The target is an ATP synthase F1 complex delta/epsilon subunit N-terminal domain-containing protein from Bacteroidota.

Target sequence: MKITVLTPEKEIFRGNVTSTKLPGVDGKFQILNQHGPLVAALASGSVQIVTGEGDFSYWNAKENAIQVANEVGKQIQFNISTGFVEVLNNEISLLVQGYSSL

Starting nanobody, numbered sequentially along the chain: QVQLVESGGGSVQAGGSLRLSCAASGYTDSIIAMAWFRQAPGKGDERVAVIFPIVGIINYADSVKGRFTISQDNAKNTVYLQMNSLKPEDTALYYCASSSSLRKGFVPQNWGQGTQVTVSS

All structures and binding effects here are computed, and only experiments could confirm them.

## Mutant 1: V55Y/S101D

Q: The starting nanobody is the first reference. Its Val55 (CDR2) rests on the target's Ala41 and Phe84, and its Ser101 (CDR3) hydrogen-bonds to the target's Glu86. What does V55Y/S101D do?

A: Predicted binding is reduced, and the mutant cannot be placed reliably on the target. Tyrosine may be too bulky here, but the two effects cannot be separated.

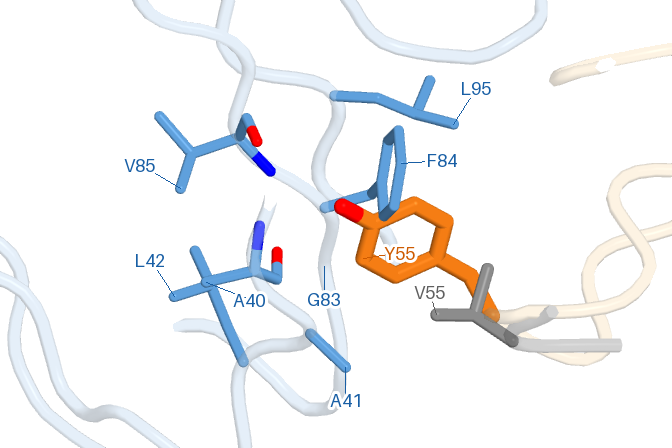
V55Y overlaid on the reference pose near target Ala41 and Phe84, with the old side chain gray, the new one orange and target residues blue. These views use one predicted model apiece and draw its polar contacts as dashes; some don't hold up in repeat predictions, and the text doesn't count them.

## Mutant 2: D29Y

Q: The binder's Asp29, in CDR1, has no lasting contact with the target. How does D29Y fare?

A: It is predicted to be tolerated, with binding about unchanged. Tyr29 makes no lasting contact either, which probably explains the indifference. The reference keeps Asp29.

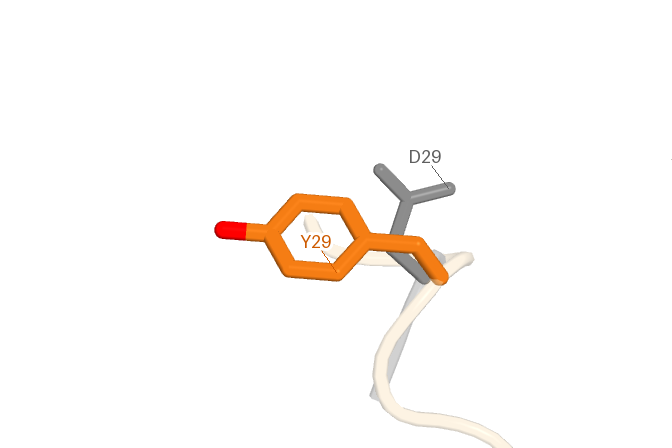
D29Y, with no target residue near enough to draw.

## Mutant 3: V55L

Q: What happens with V55L alone, which lengthens the side chain lying against the target's Ala41 and Phe84?

A: Computed binding goes down, and no dependable pose emerges. Leucine is also hydrophobic, so the difficulty is probably size or shape. Val55 stays.

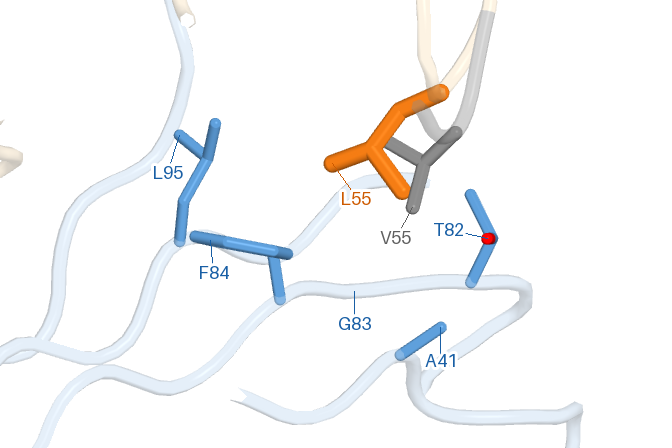
V55L beside target Ala41 and Phe84.

## Mutant 4: L102P

Q: Leu102 in CDR3 touches the target's Phe84, Ser93 and Leu95, and its backbone hydrogen-bonds to Glu86. What follows from L102P?

A: The mutation is predicted to be damaging, and the binding position becomes uncertain. Proline lacks a backbone NH, restricts the loop and has less reach than leucine, any of which could contribute. Leu102 stays.

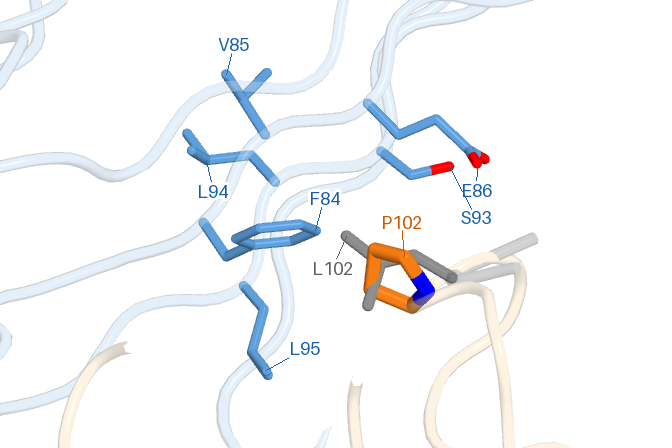
L102P near target Phe84, Glu86, Ser93 and Leu95.

## Mutant 5: G105L

Q: Gly105 in CDR3 only grazes the target's Leu6. What is the effect of G105L?

A: It is predicted to boost binding greatly, and this mutant becomes the reference. Leu105 lightly brushes the target's Leu6, Thr7, Pro8 and Leu95. The binder's Phe52 gains contact with Pro8, and its Phe106 with Pro8 and Glu9. Leucine may help by covering a hydrophobic patch and settling these aromatic neighbours.

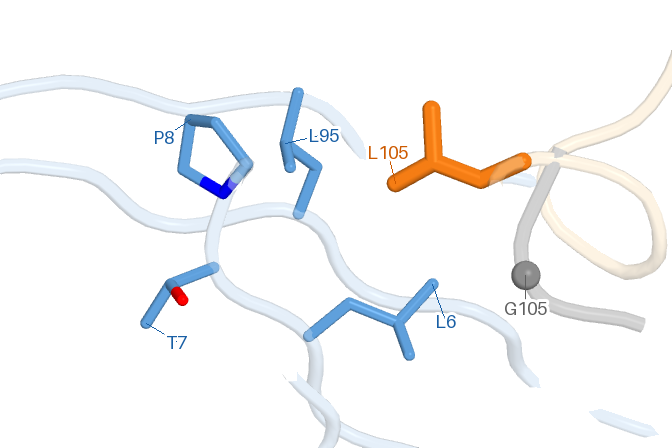
G105L with target Leu6, Thr7, Pro8 and Leu95.

## Mutant 6: N59R/F106D

Q: Asn59 (CDR2) touches the target's Pro8 and Glu9 and hydrogen-bonds to the latter, while Phe106 (CDR3) lies along Pro8, Glu9 and Lys10. What does N59R/F106D do?

A: This mutant is expected to be a much weaker binder, with no reliable pose. Losing a compact hydrogen-bonding group, or swapping an aromatic ring for an acid near Glu9, could each be responsible. Neither mutation is kept.

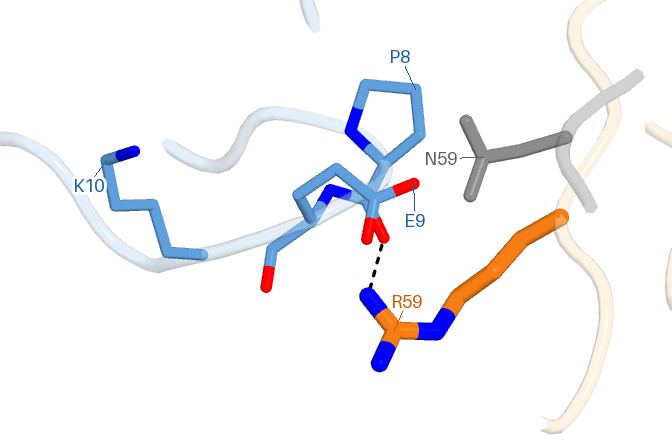
N59R beside target Pro8, Glu9 and Lys10.

## Mutant 7: I57R/S100Y

Q: Ile57 (CDR2) sits against the target's Thr82 and Gln97, and Ser100 (CDR3) just reaches Glu86. How does I57R/S100Y compare with the reference?

A: Computed binding falls sharply, and the complex cannot be modelled with confidence. Both side chains grow, so crowding is plausible, though neither can be singled out. The reference stands.

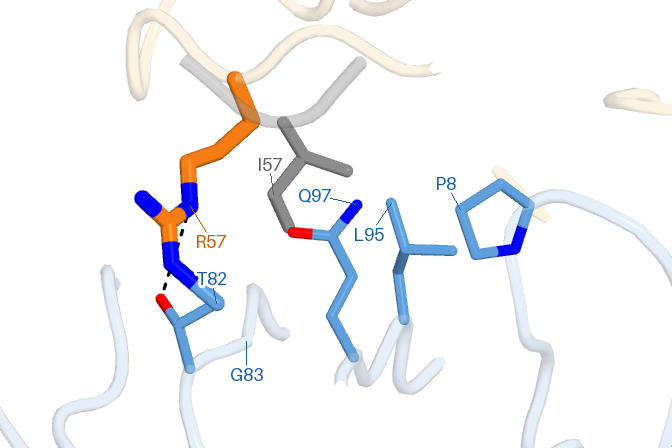
I57R near target Thr82, Leu95 and Gln97.

## Mutant 8: V55I/F106V

Q: Val55 meets the target's Ala41 and Phe84, and Phe106 its Pro8 to Lys10 stretch. What comes of V55I/F106V?

A: The pair is predicted to diminish binding and is dropped. Ile55 keeps Phe84 but loses Ala41, Val106 has no lasting contact, and the binder's Leu102 loses its backbone bond to Glu86. Hydrophobicity alone seems insufficient at one or both positions.

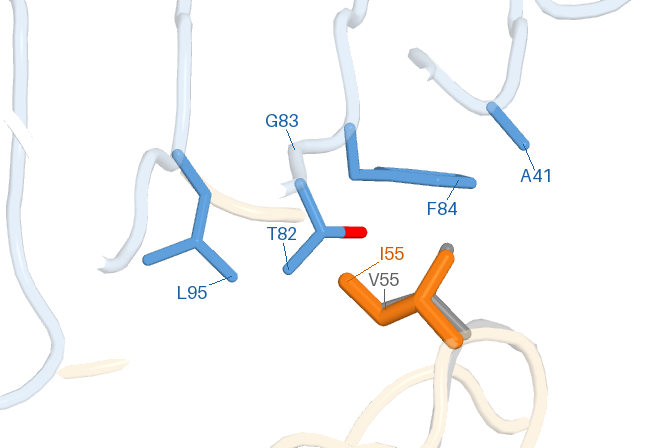
V55I beside target Ala41 and Phe84.

## Mutant 9: I32R/I58T

Q: Ile32 (CDR1) leans on the target's Phe84, and Ile58 (CDR2) skims Gln97. What does I32R/I58T bring?

A: Predicted binding is improved, making this the new reference. Arg32 forms a salt bridge with the target's Glu86, while Thr58 still only skims Gln97. The binder's Ser101 and Leu102 lose their hydrogen bonds to Glu86. The charge pair may more than replace them, although Arg32 is not tested alone.

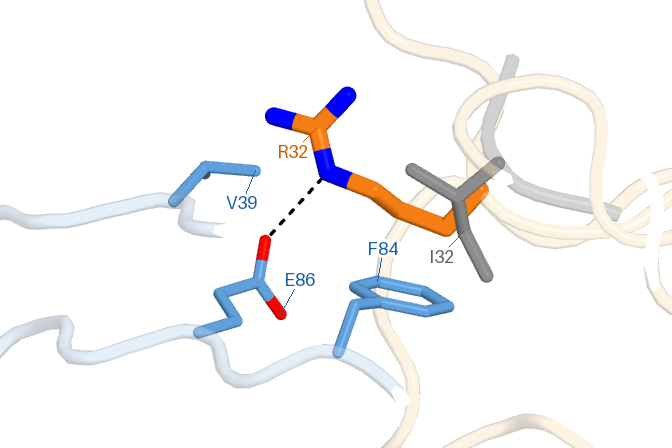
I32R with target Val39, Phe84 and Glu86.

## Mutant 10: V55L

Q: Val55 still touches the target's Ala41 and Phe84. How does V55L behave in this reference?

A: Once more, computed binding goes down. Leu55 contacts Ala41, Gly83 and Phe84, but the binder's Ile57 loses the target's Thr82. The longer side chain may displace its neighbour, so an added contact need not be a gain. Val55 remains.

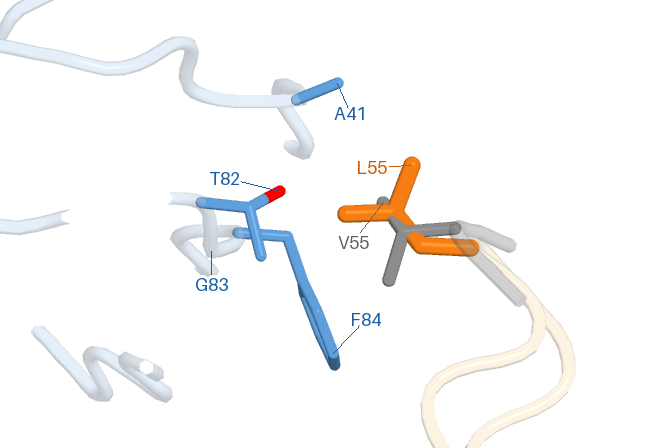
V55L among target Ala41, Thr82, Gly83 and Phe84.

## Mutant 11: D29Y/S101D

Q: Asp29 has no lasting target contact, and Ser101 now only brushes the target's Glu86. What results from D29Y/S101D?

A: The pair is predicted to be advantageous and joins the reference. Neither new residue holds a contact. Elsewhere, the binder's Ile54, Arg103 and Leu105 gain contact with the target's Val39, Thr4 and Leu6 respectively, while Leu102 loses Leu95. The benefit may be indirect, as the mutated residues' own contacts do not explain it.

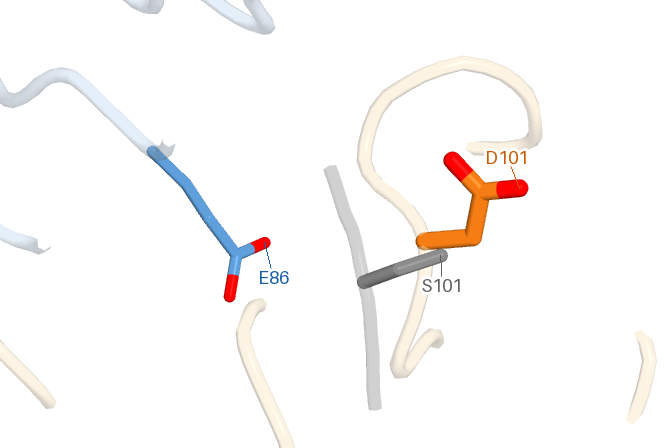
S101D near target Glu86.

## Mutant 12: R103D

Q: Arg103 in CDR3 touches the target's Thr4 and forms a salt bridge with Glu91. What does the charge reversal R103D do?

A: Predicted binding is reduced. Asp103 hydrogen-bonds to Thr4 but puts a negative charge near Glu91, and the binder's Leu105 slips off Leu6. Trading attraction for repulsion probably outweighs the new bond, and Arg103 stays.

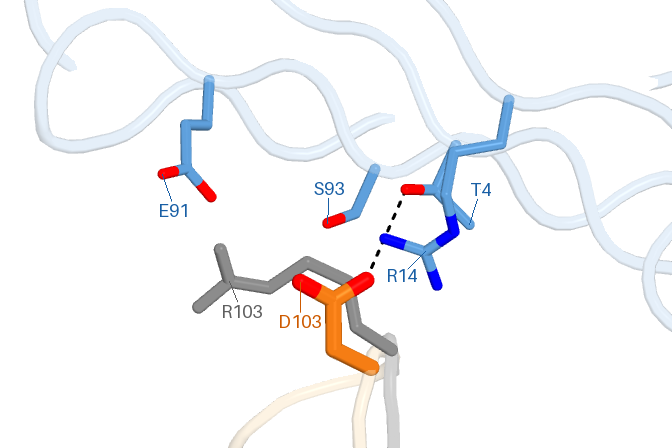
R103D with target Thr4, Arg14, Glu91 and Ser93.

## Mutant 13: R103V/L105G

Q: Arg103 engages the target's Thr4 and Glu91, and Leu105 rests on its Leu6. How does R103V/L105G fare?

A: It is predicted to be very damaging and is discarded. Val103 keeps Thr4 without the salt bridge, and Gly105 holds no contact. The binder's Phe52 loses Phe84, Ile54 loses Val39, and Thr58 loses a backbone hydrogen bond to Gln97. Given the single mutants at 103 and 105, both changes probably contribute.

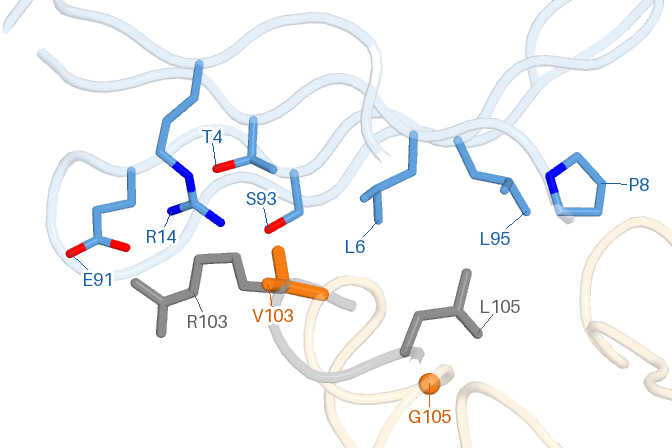
R103V/L105G near target Thr4, Leu6, Pro8 and Glu91.

## Mutant 14: R103Y/F106Y

Q: Arg103 pairs with the target's Glu91 and touches Thr4, while Phe106 now spans Leu6, Pro8, Glu9 and Lys10. What is the effect of R103Y/F106Y?

A: A far weaker binder is expected, so the reference stands. Tyr103 only grazes the target's Leu6 and Ser93. Tyr106 hydrogen-bonds to the backbone of Thr7, Lys10 and Glu11 but leaves Pro8, and the binder's Ile54 loses Val39. The new bonds apparently cannot offset the lost salt bridge and packing.

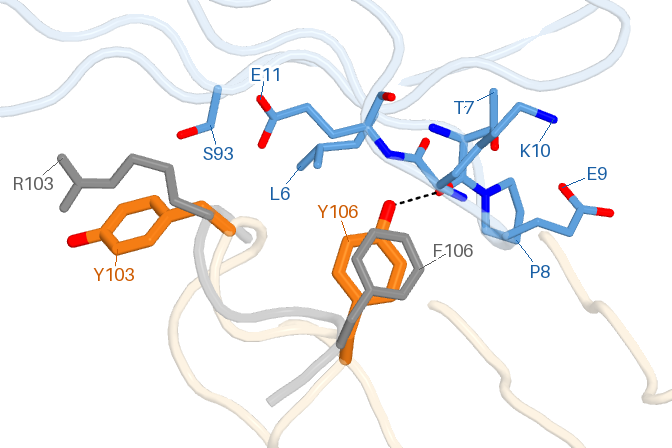
R103Y/F106Y with target Leu6 through Glu11 and Ser93.

## Mutant 15: F106R

Q: What happens when F106R alone replaces the ring lying over the target's Leu6, Pro8, Glu9 and Lys10?

A: Computed binding drops steeply. Arg106 finds no lasting partner despite the nearby glutamates, and the binder's Ile54 and Leu105 lose Val39 and Leu6 respectively. This site seems to favor a flat nonpolar ring over a flexible charge. Phe106 stays.

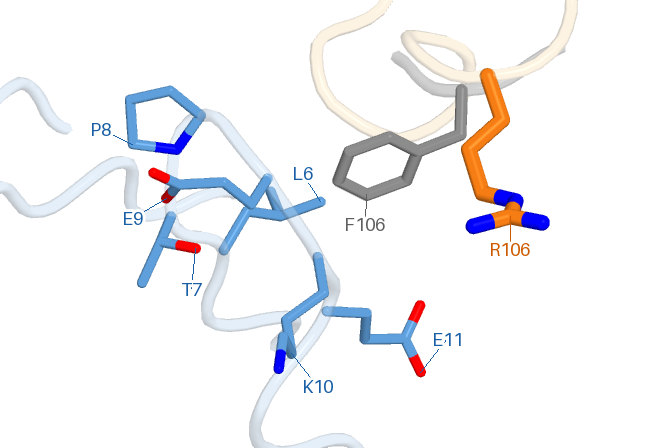
F106R beside target Leu6 through Glu11.

## Mutant 16: I57Q/L105Y

Q: Ile57 contacts the target's Thr82 and Gln97, and Leu105 its Leu6. What does I57Q/L105Y do?

A: It is predicted to diminish binding and is not kept. Gln57 touches the target's Gly83 and Phe84, bonding to the Gly83 backbone. Tyr105 touches Leu6, Pro8 and Leu95 and bonds to the backbone of Thr7 and Pro8. The binder's Asn59 gains a hydrogen bond to Gln97, but Phe52 loses Pro8, Ile54 loses Phe84 and Val55 loses Ala41. The polar gains may come at the expense of CDR2's hydrophobic fit.

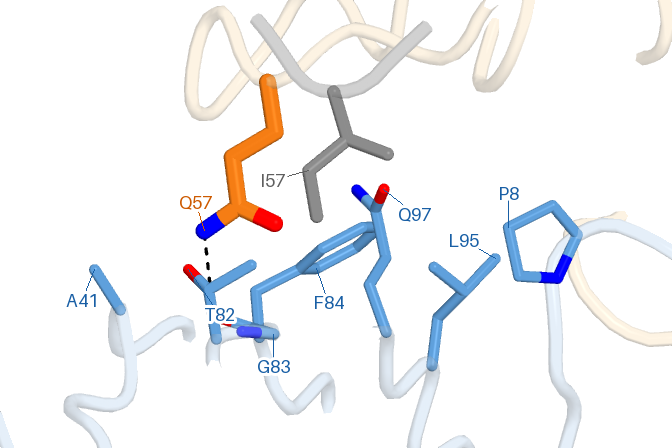
I57Q near target Thr82, Gly83, Phe84 and Gln97.

## What the predictions favor

The best design is mutant 11, which carries D29Y/I32R/I58T/S101D/G105L. It has a confidently modelled interface and is expected to bind far more strongly than the start.

Final sequence: QVQLVESGGGSVQAGGSLRLSCAASGYTYSIRAMAWFRQAPGKGDERVAVIFPIVGITNYADSVKGRFTISQDNAKNTVYLQMNSLKPEDTALYYCASSSDLRKLFVPQNWGQGTQVTVSS

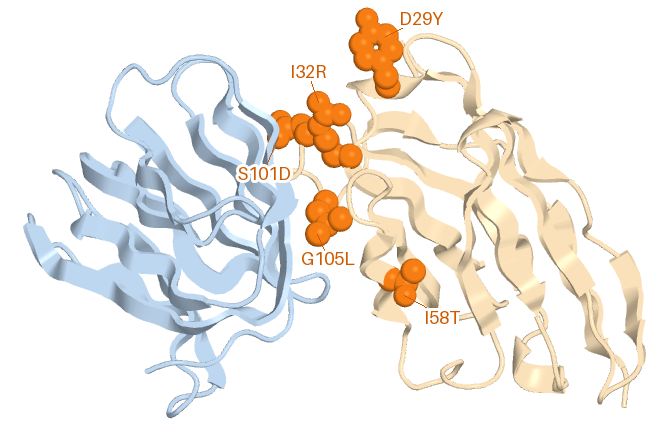
The final complex, with the target pale blue, the binder pale orange and side chains that differ from the start as orange spheres.

The predictions favor hydrophobic cover for the target's strands. The binder's Phe52, Ile54, Val55 and Leu102 gather around the target's Phe84, with Ile57 alongside on Thr82 and Gln97. Leucine at 105, the only single mutation predicted to help, meets the target's Leu6, and phenylalanine at 106 extends over the Pro8 and Glu9 loop.

Around this core, the models favor positive charges facing the target's acids: Arg103 for Glu91 and, less certainly, Arg32 for Glu86. Hydrogen bonds complete the interface, from the binder's Arg47 to the Pro8 backbone, Asn59 to Glu9, and the Thr58 backbone to Gln97.

The predictions argue against anything larger than valine at 55, proline at 102, glycine at 105, a charge at 106 and giving up arginine at 103. They also disfavor extra hydrogen bonds that come at the cost of existing packing or a salt bridge.